Side-chain preferences of a minibinder against a Vibrionaceae response regulator

A phenylalanine set among leucines on a long helix was the most distinctive residue of the site studied here. The target was a response regulator from Vibrionaceae, possibly a single domain of it, and the starting design was a helical minibinder of 76 residues.

Target sequence: MSSKPIHLIPFLYQILIEDQLDDFSVLELRDRYLALAGSTLDKAAARRLVYRHILRLENKQLLCKVSVKGTKKVTYQKTDLFSKATWELTKHNSTTKVSENNDSSYESKSDSPKTVLQERLEQCESDFLACLQEFQTYQGLSSEFPHLKEGLHDVRSKTKIQSSKLVGQIRAIKMALALS

Starting design: NYEKTLEKIKKIAKEYAKEEGIELDDESYGYIEGFAMLLYAGAYTYKELVEFFKKYGLEEYVEYFDEEEIEEILSQ

Computed backbone of the complex, before any changes:
């Protein structure tokens, strides 16, 4: 094999390869996907699915993001690499494994100091995202259930402070990684 | 200041969601605020932050933005 084939799930293969759609928005691709997949799929889920595939193809430089002048609307156009790529149909409509990258997720370096710092960074990133969701949940609960607002005030303040602490930790670990 | 930066970033996300027919809930605003916090603190470049969100399956929450708009906001 002279180059690794790029896998597409059947409905996206039909839209992008067989129907040759180009210069499209996320919502345009979603609508075409829904037309093939039927109305049982949720619009929000379909949008997340097609967007994930758009990002994968953009990361491989097979699509390029184009901003429409005078609006905030974004479209995607096929690149020259798209026309030169070898495309292969995925045998099922399930999630494509991301391990097709040349960069193996073969983390055999787990004992190095850089690997330890990377693991700590990932833990802080995960904790930060959880903290943000906790904070927003307390805001939503306080609005939806006014009688809880006073009781939730302190825990909401503590989660905001914790998020700021995690930002500081992330900065410090990233600096340490840069020096490694 | 941070509050003004957050409001500008929220405005961009709201305008994109309105144009695309997307409803923003509390979860969405949580990730948008996290995006703004990390950018404002200088912890990540825009491209690094997009990769961070992709790693955690959150790429849909950064599609509202592009690099040029974010750089303009951060430049004051």
């Amino acid at each position: 094999m002279s180059s690794k084939p790029i896998h597409l799930i059947p409905f996206l293969y039909q839209i992008l390869i067989e129907d040759q759609l180009d210069d499209f928005s996320v919502l345009e691709l979603r609508d075409r996907y829904l037309a093939l997949a039927g109305s049982t799929l949720d619009k929000a889920a379909a949008r997340r699915l097609v967007y994930r595939h758009i990002l994968r193809l953009e990361n491989k430089q097979l699509l390029c993001k184009v901003s429409v002048k005078g609006t905030k609307k974004v479209t995607y156009q096929k690149t020259d690499l798209f026309s030169k790529a070898t495309w292969e149909l995925t045998k099922h409509n399930s999630t494509t494994k991301v391990s097709e990258n040349n960069d193996s997720s073969y983390e055999s370096k787990s004992d190095s100091p850089k690997t330890v710092l990377q693991e700590r960074l990932e833990q802080c990133e995960s904790d930060f995202l959880a903290c943000l969701q906790e904070f927003q949940t307390y805001q939503g609960l306080s609005s939806e259930f006014p009688h809880l607002k006073e009781g939730l005030h302190d825990v909401r303040s503590k989660t905001k402070i914790q998020s700021s602490k995690l930002v500081g930790q992330i900065r410090a670990i990233k600096m340490a990684l840069a020096l490694s | 200041n941070y509050e003004k930066t957050l409001e500008k970033i929220k405005k961009i996300a709201k305008e994109y969601a309105k144009e695309e027919g997307i409803e923003l809930d509390d979860e969405s605003y949580g990730y948008i605020e996290g995006f703004a916090m990390l950018l404002y603190a200088g912890a990540y470049t825009y491209k690094e932050l997009v990769e961070f969100f992709k790693k955690y399956g959150l790429e849909e929450y950064v599609e509202y933005f592009d690099e040029e708009e974010i750089e303009e906001i951060l430049s004051q």

All structures and outcomes were computed, and none was confirmed by experiment. Each trial mutated the best design so far and was compared with it.

At the start, the binder's second helix placed Met37 and Leu38 against that phenylalanine, the target's Phe128. Nearby, the binder's Tyr31, Phe52, Tyr56 and Leu58 gathered around the target's Leu129. Salt bridges ran from the binder's Lys55 to the target's Glu122 and Glu125, and from the binder's Glu48 to the target's Lys174.

The first trial combined L38Y and Y44W, and ranked far worse. The binder's Leu38 had rested on the target's Phe128 and Val167, while its loop residue Tyr44 had hydrogen-bonded to Glu125 and leaned on Ile170 and Lys174. The variant could not be placed reliably. Both replacements added bulk and tryptophan lacks tyrosine's hydroxyl, so either may have spoiled the fit.

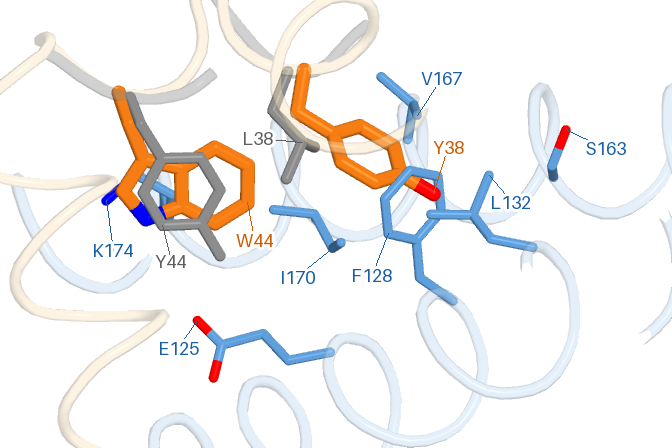
L38Y and Y44W overlaid on the earlier pose near the target's Phe128, Glu125 and Val167, with old side chains gray, new ones orange and target residues blue. Only one of the repeated predictions is pictured each time, with dashes for its possible hydrogen bonds; the text goes by what most predictions agree on, which may be fewer bonds.

With D26K and G34S, both in the second helix, predicted binding was reduced. Lysine at 26 only grazed the target, as aspartate had, while serine at 34 pressed on the target's Phe128, which glycine had hardly reached. The binder shifted, and its Lys55 lost the salt bridge to Glu122. There may have been little room for a side chain at 34.

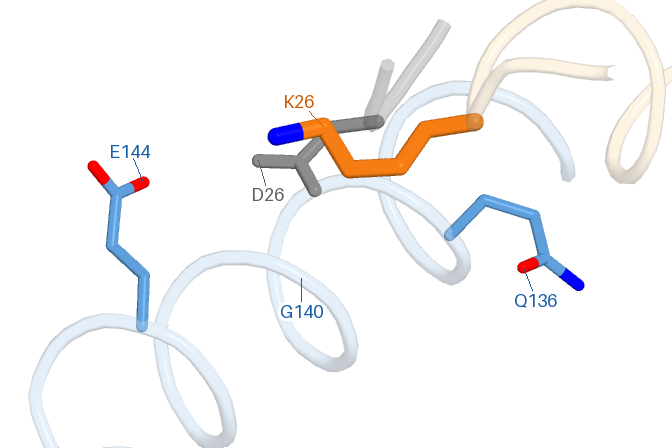
D26K near the target's Gln136, Gly140 and Glu144.

The third trial, L38Q with E48D, ranked far worse and yielded no dependable pose. Glutamine brought a polar amide to where the binder's leucine had met the target's nonpolar Phe128 and Val167. Aspartate shortened the third-helix side chain that had reached the target's Lys174.

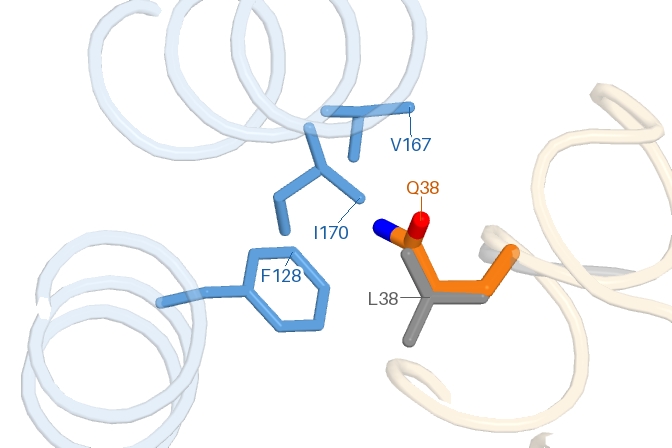
L38Q overlaid on the earlier pose beside the target's Phe128, Val167 and Ile170.

A variant carrying L38W and K54L was predicted to bind much more weakly. The tryptophan kept contact with the target's Phe128 but met Glu125 and Ile170 instead of Val167. The pose moved, and the binder's Tyr31, Met37 and Tyr56 all lost contacts. Position 54 was marginal with either residue, which made the large ring the likelier cause.

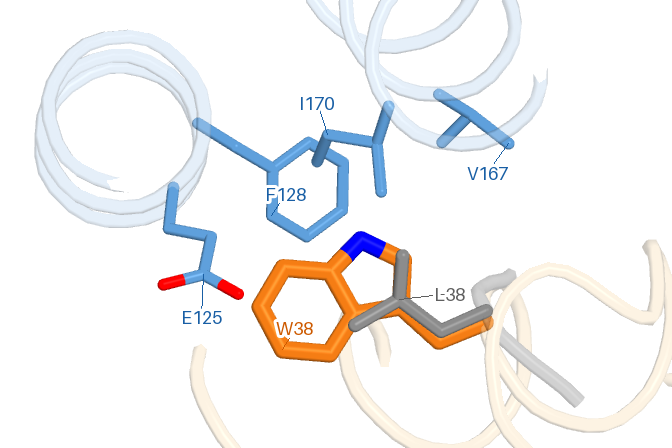
L38W among the target's Glu125, Phe128, Val167 and Ile170, with the old binder overlaid on the new pose.

E27P, M37S and E63I together ranked worse. The binder's Met37 had covered the target's Phe128 and Ser163, whereas serine only brushed Val167. Proline moved the backbone hydrogen bond of position 27 from Gln133 to Gln136, and isoleucine in the fourth helix found the target's Arg52 and Arg56. These gains apparently did not offset the missing methionine and a shift that drew the binder's Tyr31 off Leu129.

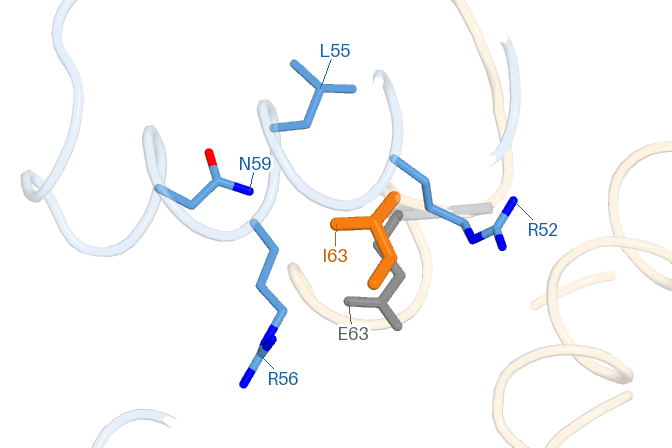
E63I near the target's Arg52, Leu55, Arg56 and Asn59, with the old binder overlaid on the new pose.

In the sixth trial, E19D and E48D left predicted binding essentially unchanged, and the starting design was kept. Position 19, in the first helix, had no lasting contact before or after. The pose shifted and Asp48 failed to reach the target's Lys174, so that salt bridge appeared dispensable. By inference, L38Q had been the main liability in the third trial.

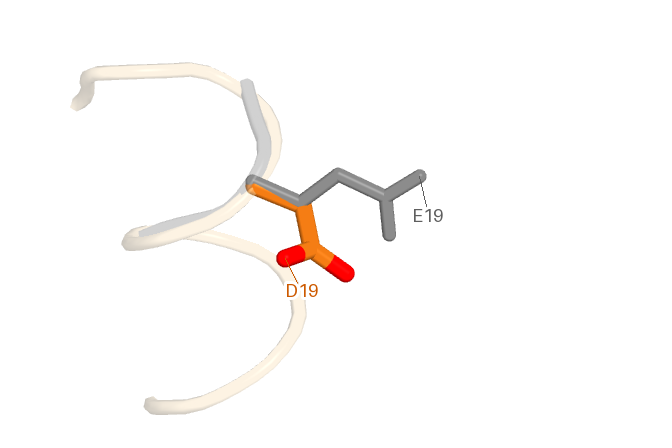
E19D, with the old binder overlaid on the new pose and no target residue near enough to draw.

Predicted binding was greatly reduced by G30Q, A43E and K54Q. Glutamine at 30 reached the target's Leu132 and Phe135, and glutamine at 54 made no stable contact. In the loop, the binder's Ala43 had rested on Arg171, and glutamate added a salt bridge there and a backbone hydrogen bond to Lys174. Yet the binder moved, parting its Leu38 from Val167 and breaking the bridges from Lys55 to Glu125 and from Glu48 to Lys174. The new contacts seemed to come at the expense of the central fit.

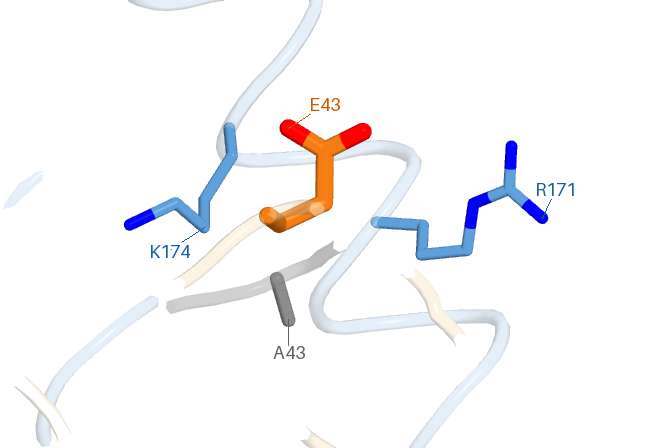
A43E beside the target's Arg171 and Lys174, with the old binder overlaid on the new pose.

The eighth trial introduced Y31E, E33V and K55L and ranked far worse. No trustworthy pose emerged. The mutations replaced a ring lying on the target's Leu129 and Gln133 with a charge, removed a hydrogen-bond partner of Gln136, and withdrew the positive charge facing Glu122 and Glu125. Any of these could have contributed.

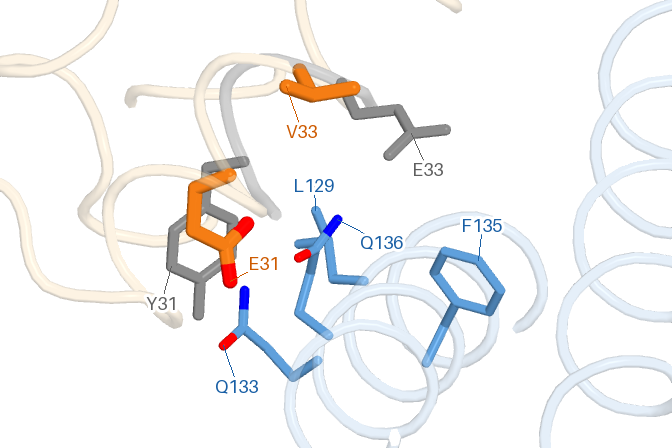
Y31E and E33V overlaid on the earlier pose near the target's Leu129, Gln133, Phe135 and Gln136.

With G30A and F52Y, predicted binding was improved, and this variant became the best design so far. Alanine, which favors helices more than glycine does, settled against the target's Gln136. In the third helix, tyrosine kept the phenylalanine's contacts with Glu125 and Leu129 and added a hydrogen bond to the Glu125 backbone. The pose adjusted, and the binder's Tyr31 gained a hydrogen bond to Gln133. The credit could not be divided between the mutations.

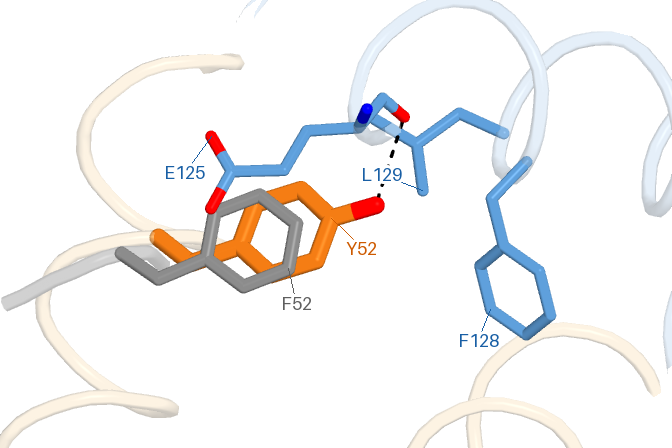
F52Y beside the target's Glu125, Phe128 and Leu129.

The tenth trial paired the reversion Y52F with L58K and ranked worse. The ring at 52 stayed on the target's Glu125 and Leu129 but gave up its hydrogen bond. The binder's Leu58, in the fourth helix, had also lain against Leu129, and lysine found no lasting partner. A charged side chain presumably suited this nonpolar spot poorly, although the lost hydroxyl may have mattered too.

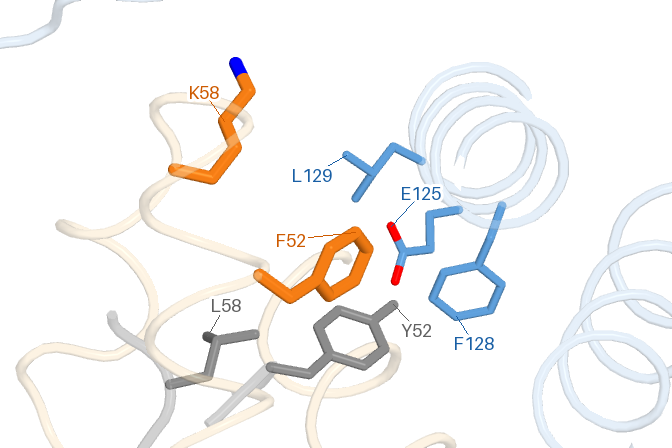
Y52F and L58K near the target's Glu125, Phe128 and Leu129.

E20N, L38A and Y56K gave a design predicted to bind far more weakly. Asparagine at 20 exchanged a contact with the target's Leu27 for hydrogen bonds to the backbone of Lys72 and Val74. Alanine at 38, however, scarcely reached Val167, and the binder's Met37 also left Phe128. Lysine at 56 still touched Leu129 but lost the tyrosine's contact with Ser126 and its hydrogen bond to the Glu122 backbone. The thinner central packing probably outweighed the gain at the edge.

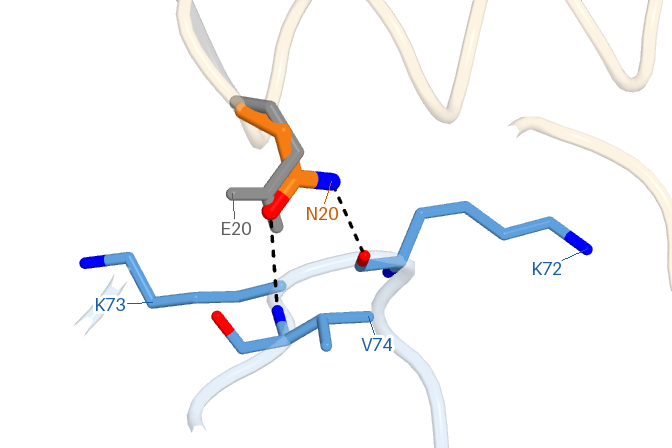
E20N beside the target's Lys72, Lys73 and Val74, with the old binder overlaid on the new pose.

The twelfth trial, A43N with L58Y, also ranked far worse. Asparagine traded alanine's contact with the target's Arg171 for a backbone hydrogen bond to Lys174, while tyrosine stayed on Leu129. As the pose shifted, the binder's Glu63 and Glu69 lost salt bridges to the target's Arg47 and Lys72. Either larger side chain may have displaced the binder.

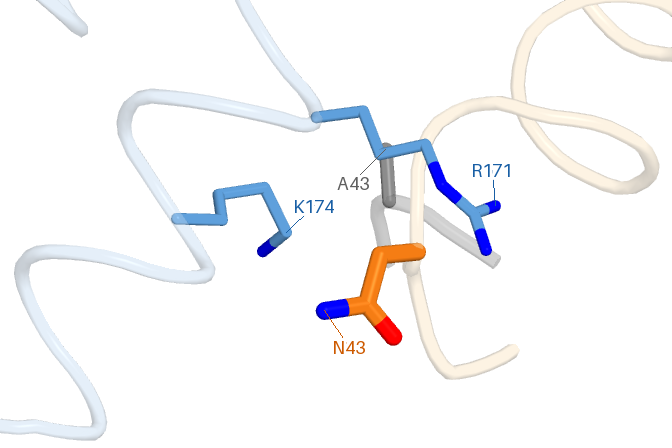
A43N near the target's Arg171 and Lys174, with the old binder overlaid on the new pose.

A variant with E20N, S28D and Y52F was predicted to bind more tightly and became the best design so far. Asn20 again bonded to the backbone of the target's Lys72 and Val74. In the second helix, where Ser28 had lacked a regular partner, aspartate formed salt bridges with the target's Arg47 and Arg48, although the binder's Glu63 lost its bridge to Arg47. The binder's Tyr16 and Glu59 gained hydrogen bonds to the target's Tyr51 and Asn59. Phe52 retained its packing, so the hydroxyl was evidently not essential. The gain plausibly came from positions 20 and 28, though neither was tested alone.

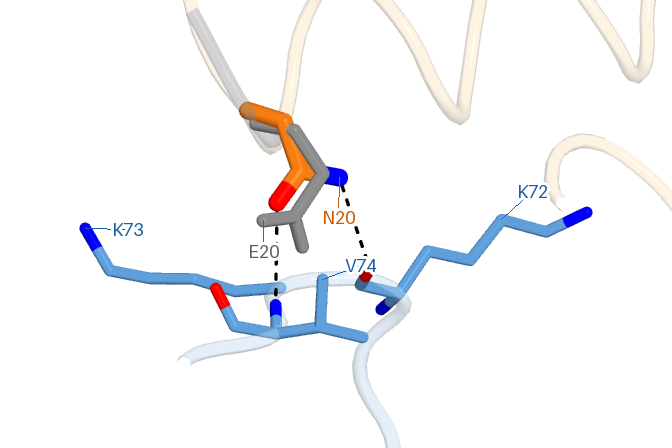
E20N next to the target's Lys72, Lys73 and Val74, with the old binder overlaid on the new pose.

Predicted binding was reduced by E15S and A30L. Serine in the first helix lay against the target's Lys72, which glutamate had only skimmed. Leucine at 30 spread over Leu132, Gln133 and Gln136, but the binder's neighboring Tyr31 lost its packing on Leu129 and Gln133, and its Glu27 lost a salt bridge to the target's Arg48. Taken with the earlier glutamine variant, this suggested that position 30 had room for alanine but little more.

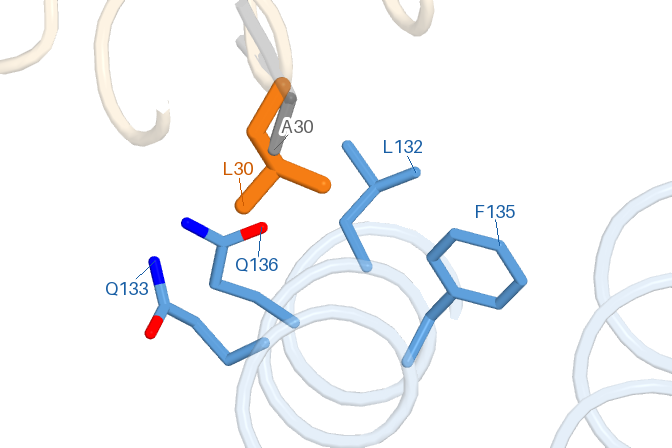
A30L among the target's Leu132, Gln133, Phe135 and Gln136.

The fifteenth trial brought together A43M, E48V and E59K, and ranked far worse, with no credible pose. Methionine enlarged the small loop residue beside the target's Arg171, and valine removed the bridge to Lys174. Lysine reversed the charge of a fourth-helix residue that had met the target's Leu55 and Asn59. Since that bridge had earlier seemed expendable, suspicion fell more on positions 43 and 59.

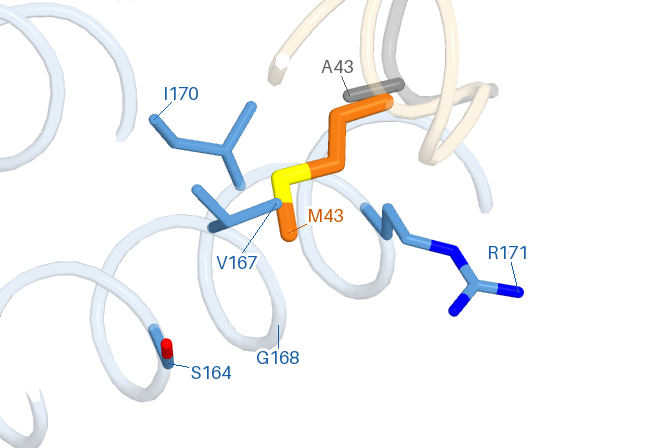
A43M overlaid on the earlier pose near the target's Val167, Ile170 and Arg171.

I12L and E19Y, both in the first helix, ranked about level with the best design so far and were not adopted. Position 12 remained at the fringe of the target's Lys72. Tyrosine at 19 replaced a hydrogen bond to the Lys72 backbone with packing along Thr71, Lys72 and Lys73, and the binder's Glu15 gained a salt bridge to Lys72. The exchanges apparently balanced out.

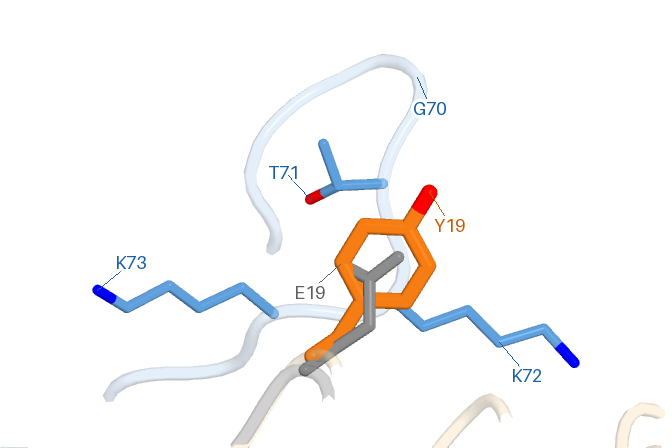
E19Y along the target's loop from Gly70 to Lys73.

With D26N, E33M and Y61K, the design ranked far worse. Positions 26 and 61 had little contact before or after. The binder's Glu33 had by now been paired with the target's Lys160, and methionine gave up that salt bridge to lie on Phe135. The pose moved, and the binder's Tyr16 and Asn20 lost their hydrogen bonds to the target. The missing charge pair may have started the movement, but the contacts did not settle this.

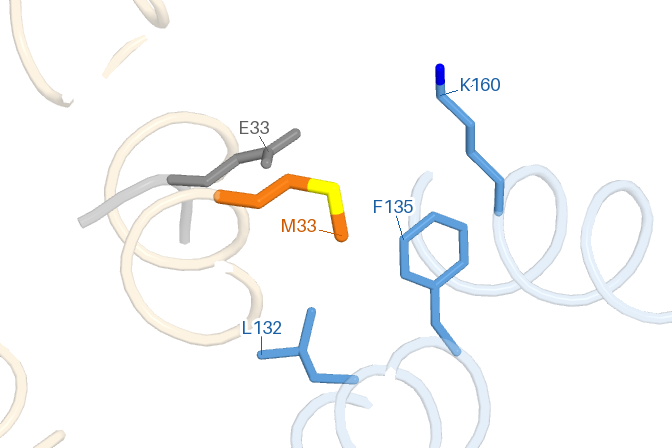
E33M near the target's Leu132, Phe135 and Lys160.

The best design overall was that of the thirteenth trial, which ranked far better than the start and had a confidently predicted interface. It carried E20N, S28D and G30A, position 52 having returned to phenylalanine.

Final design: NYEKTLEKIKKIAKEYAKENGIELDDEDYAYIEGFAMLLYAGAYTYKELVEFFKKYGLEEYVEYFDEEEIEEILSQ

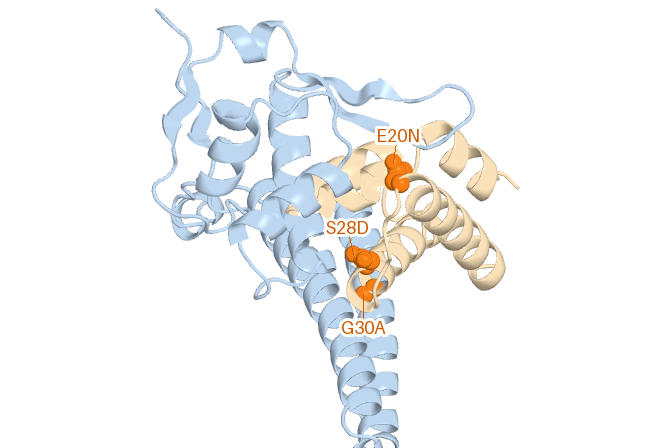
The final complex, with the target pale blue, the binder pale orange and side chains that differ from the start shown as orange spheres.

The predictions favored a closely fitted nonpolar center, although every preference was inferred from combined mutations. The target's Phe128 and Val167 were best served by leucine at binder position 38, with methionine at 37 also covering Phe128. Its Leu129 was suited by aromatic rings at 31, 52 and 56 and leucine at 58, and either phenylalanine or tyrosine served at 52. Small residues were favored at binder positions 30, 34 and 43, and tyrosine at 44.

Around that center, the predictions favored complementary polar groups: aspartate at binder position 28 for the target's Arg47 and Arg48, glutamate at 33 for Lys160, lysine at 55 for Glu122 and Glu125, and asparagine at 20 for the backbone of Lys72 and Val74. Binder positions 12 and 19 appeared tolerant, as did shortening the acid at 48. The changes to avoid were larger, smaller or polar replacements for the binder's Leu38, charges facing the target's Leu129, and added bulk at 30 or 43, where new local contacts came with the loss of established ones.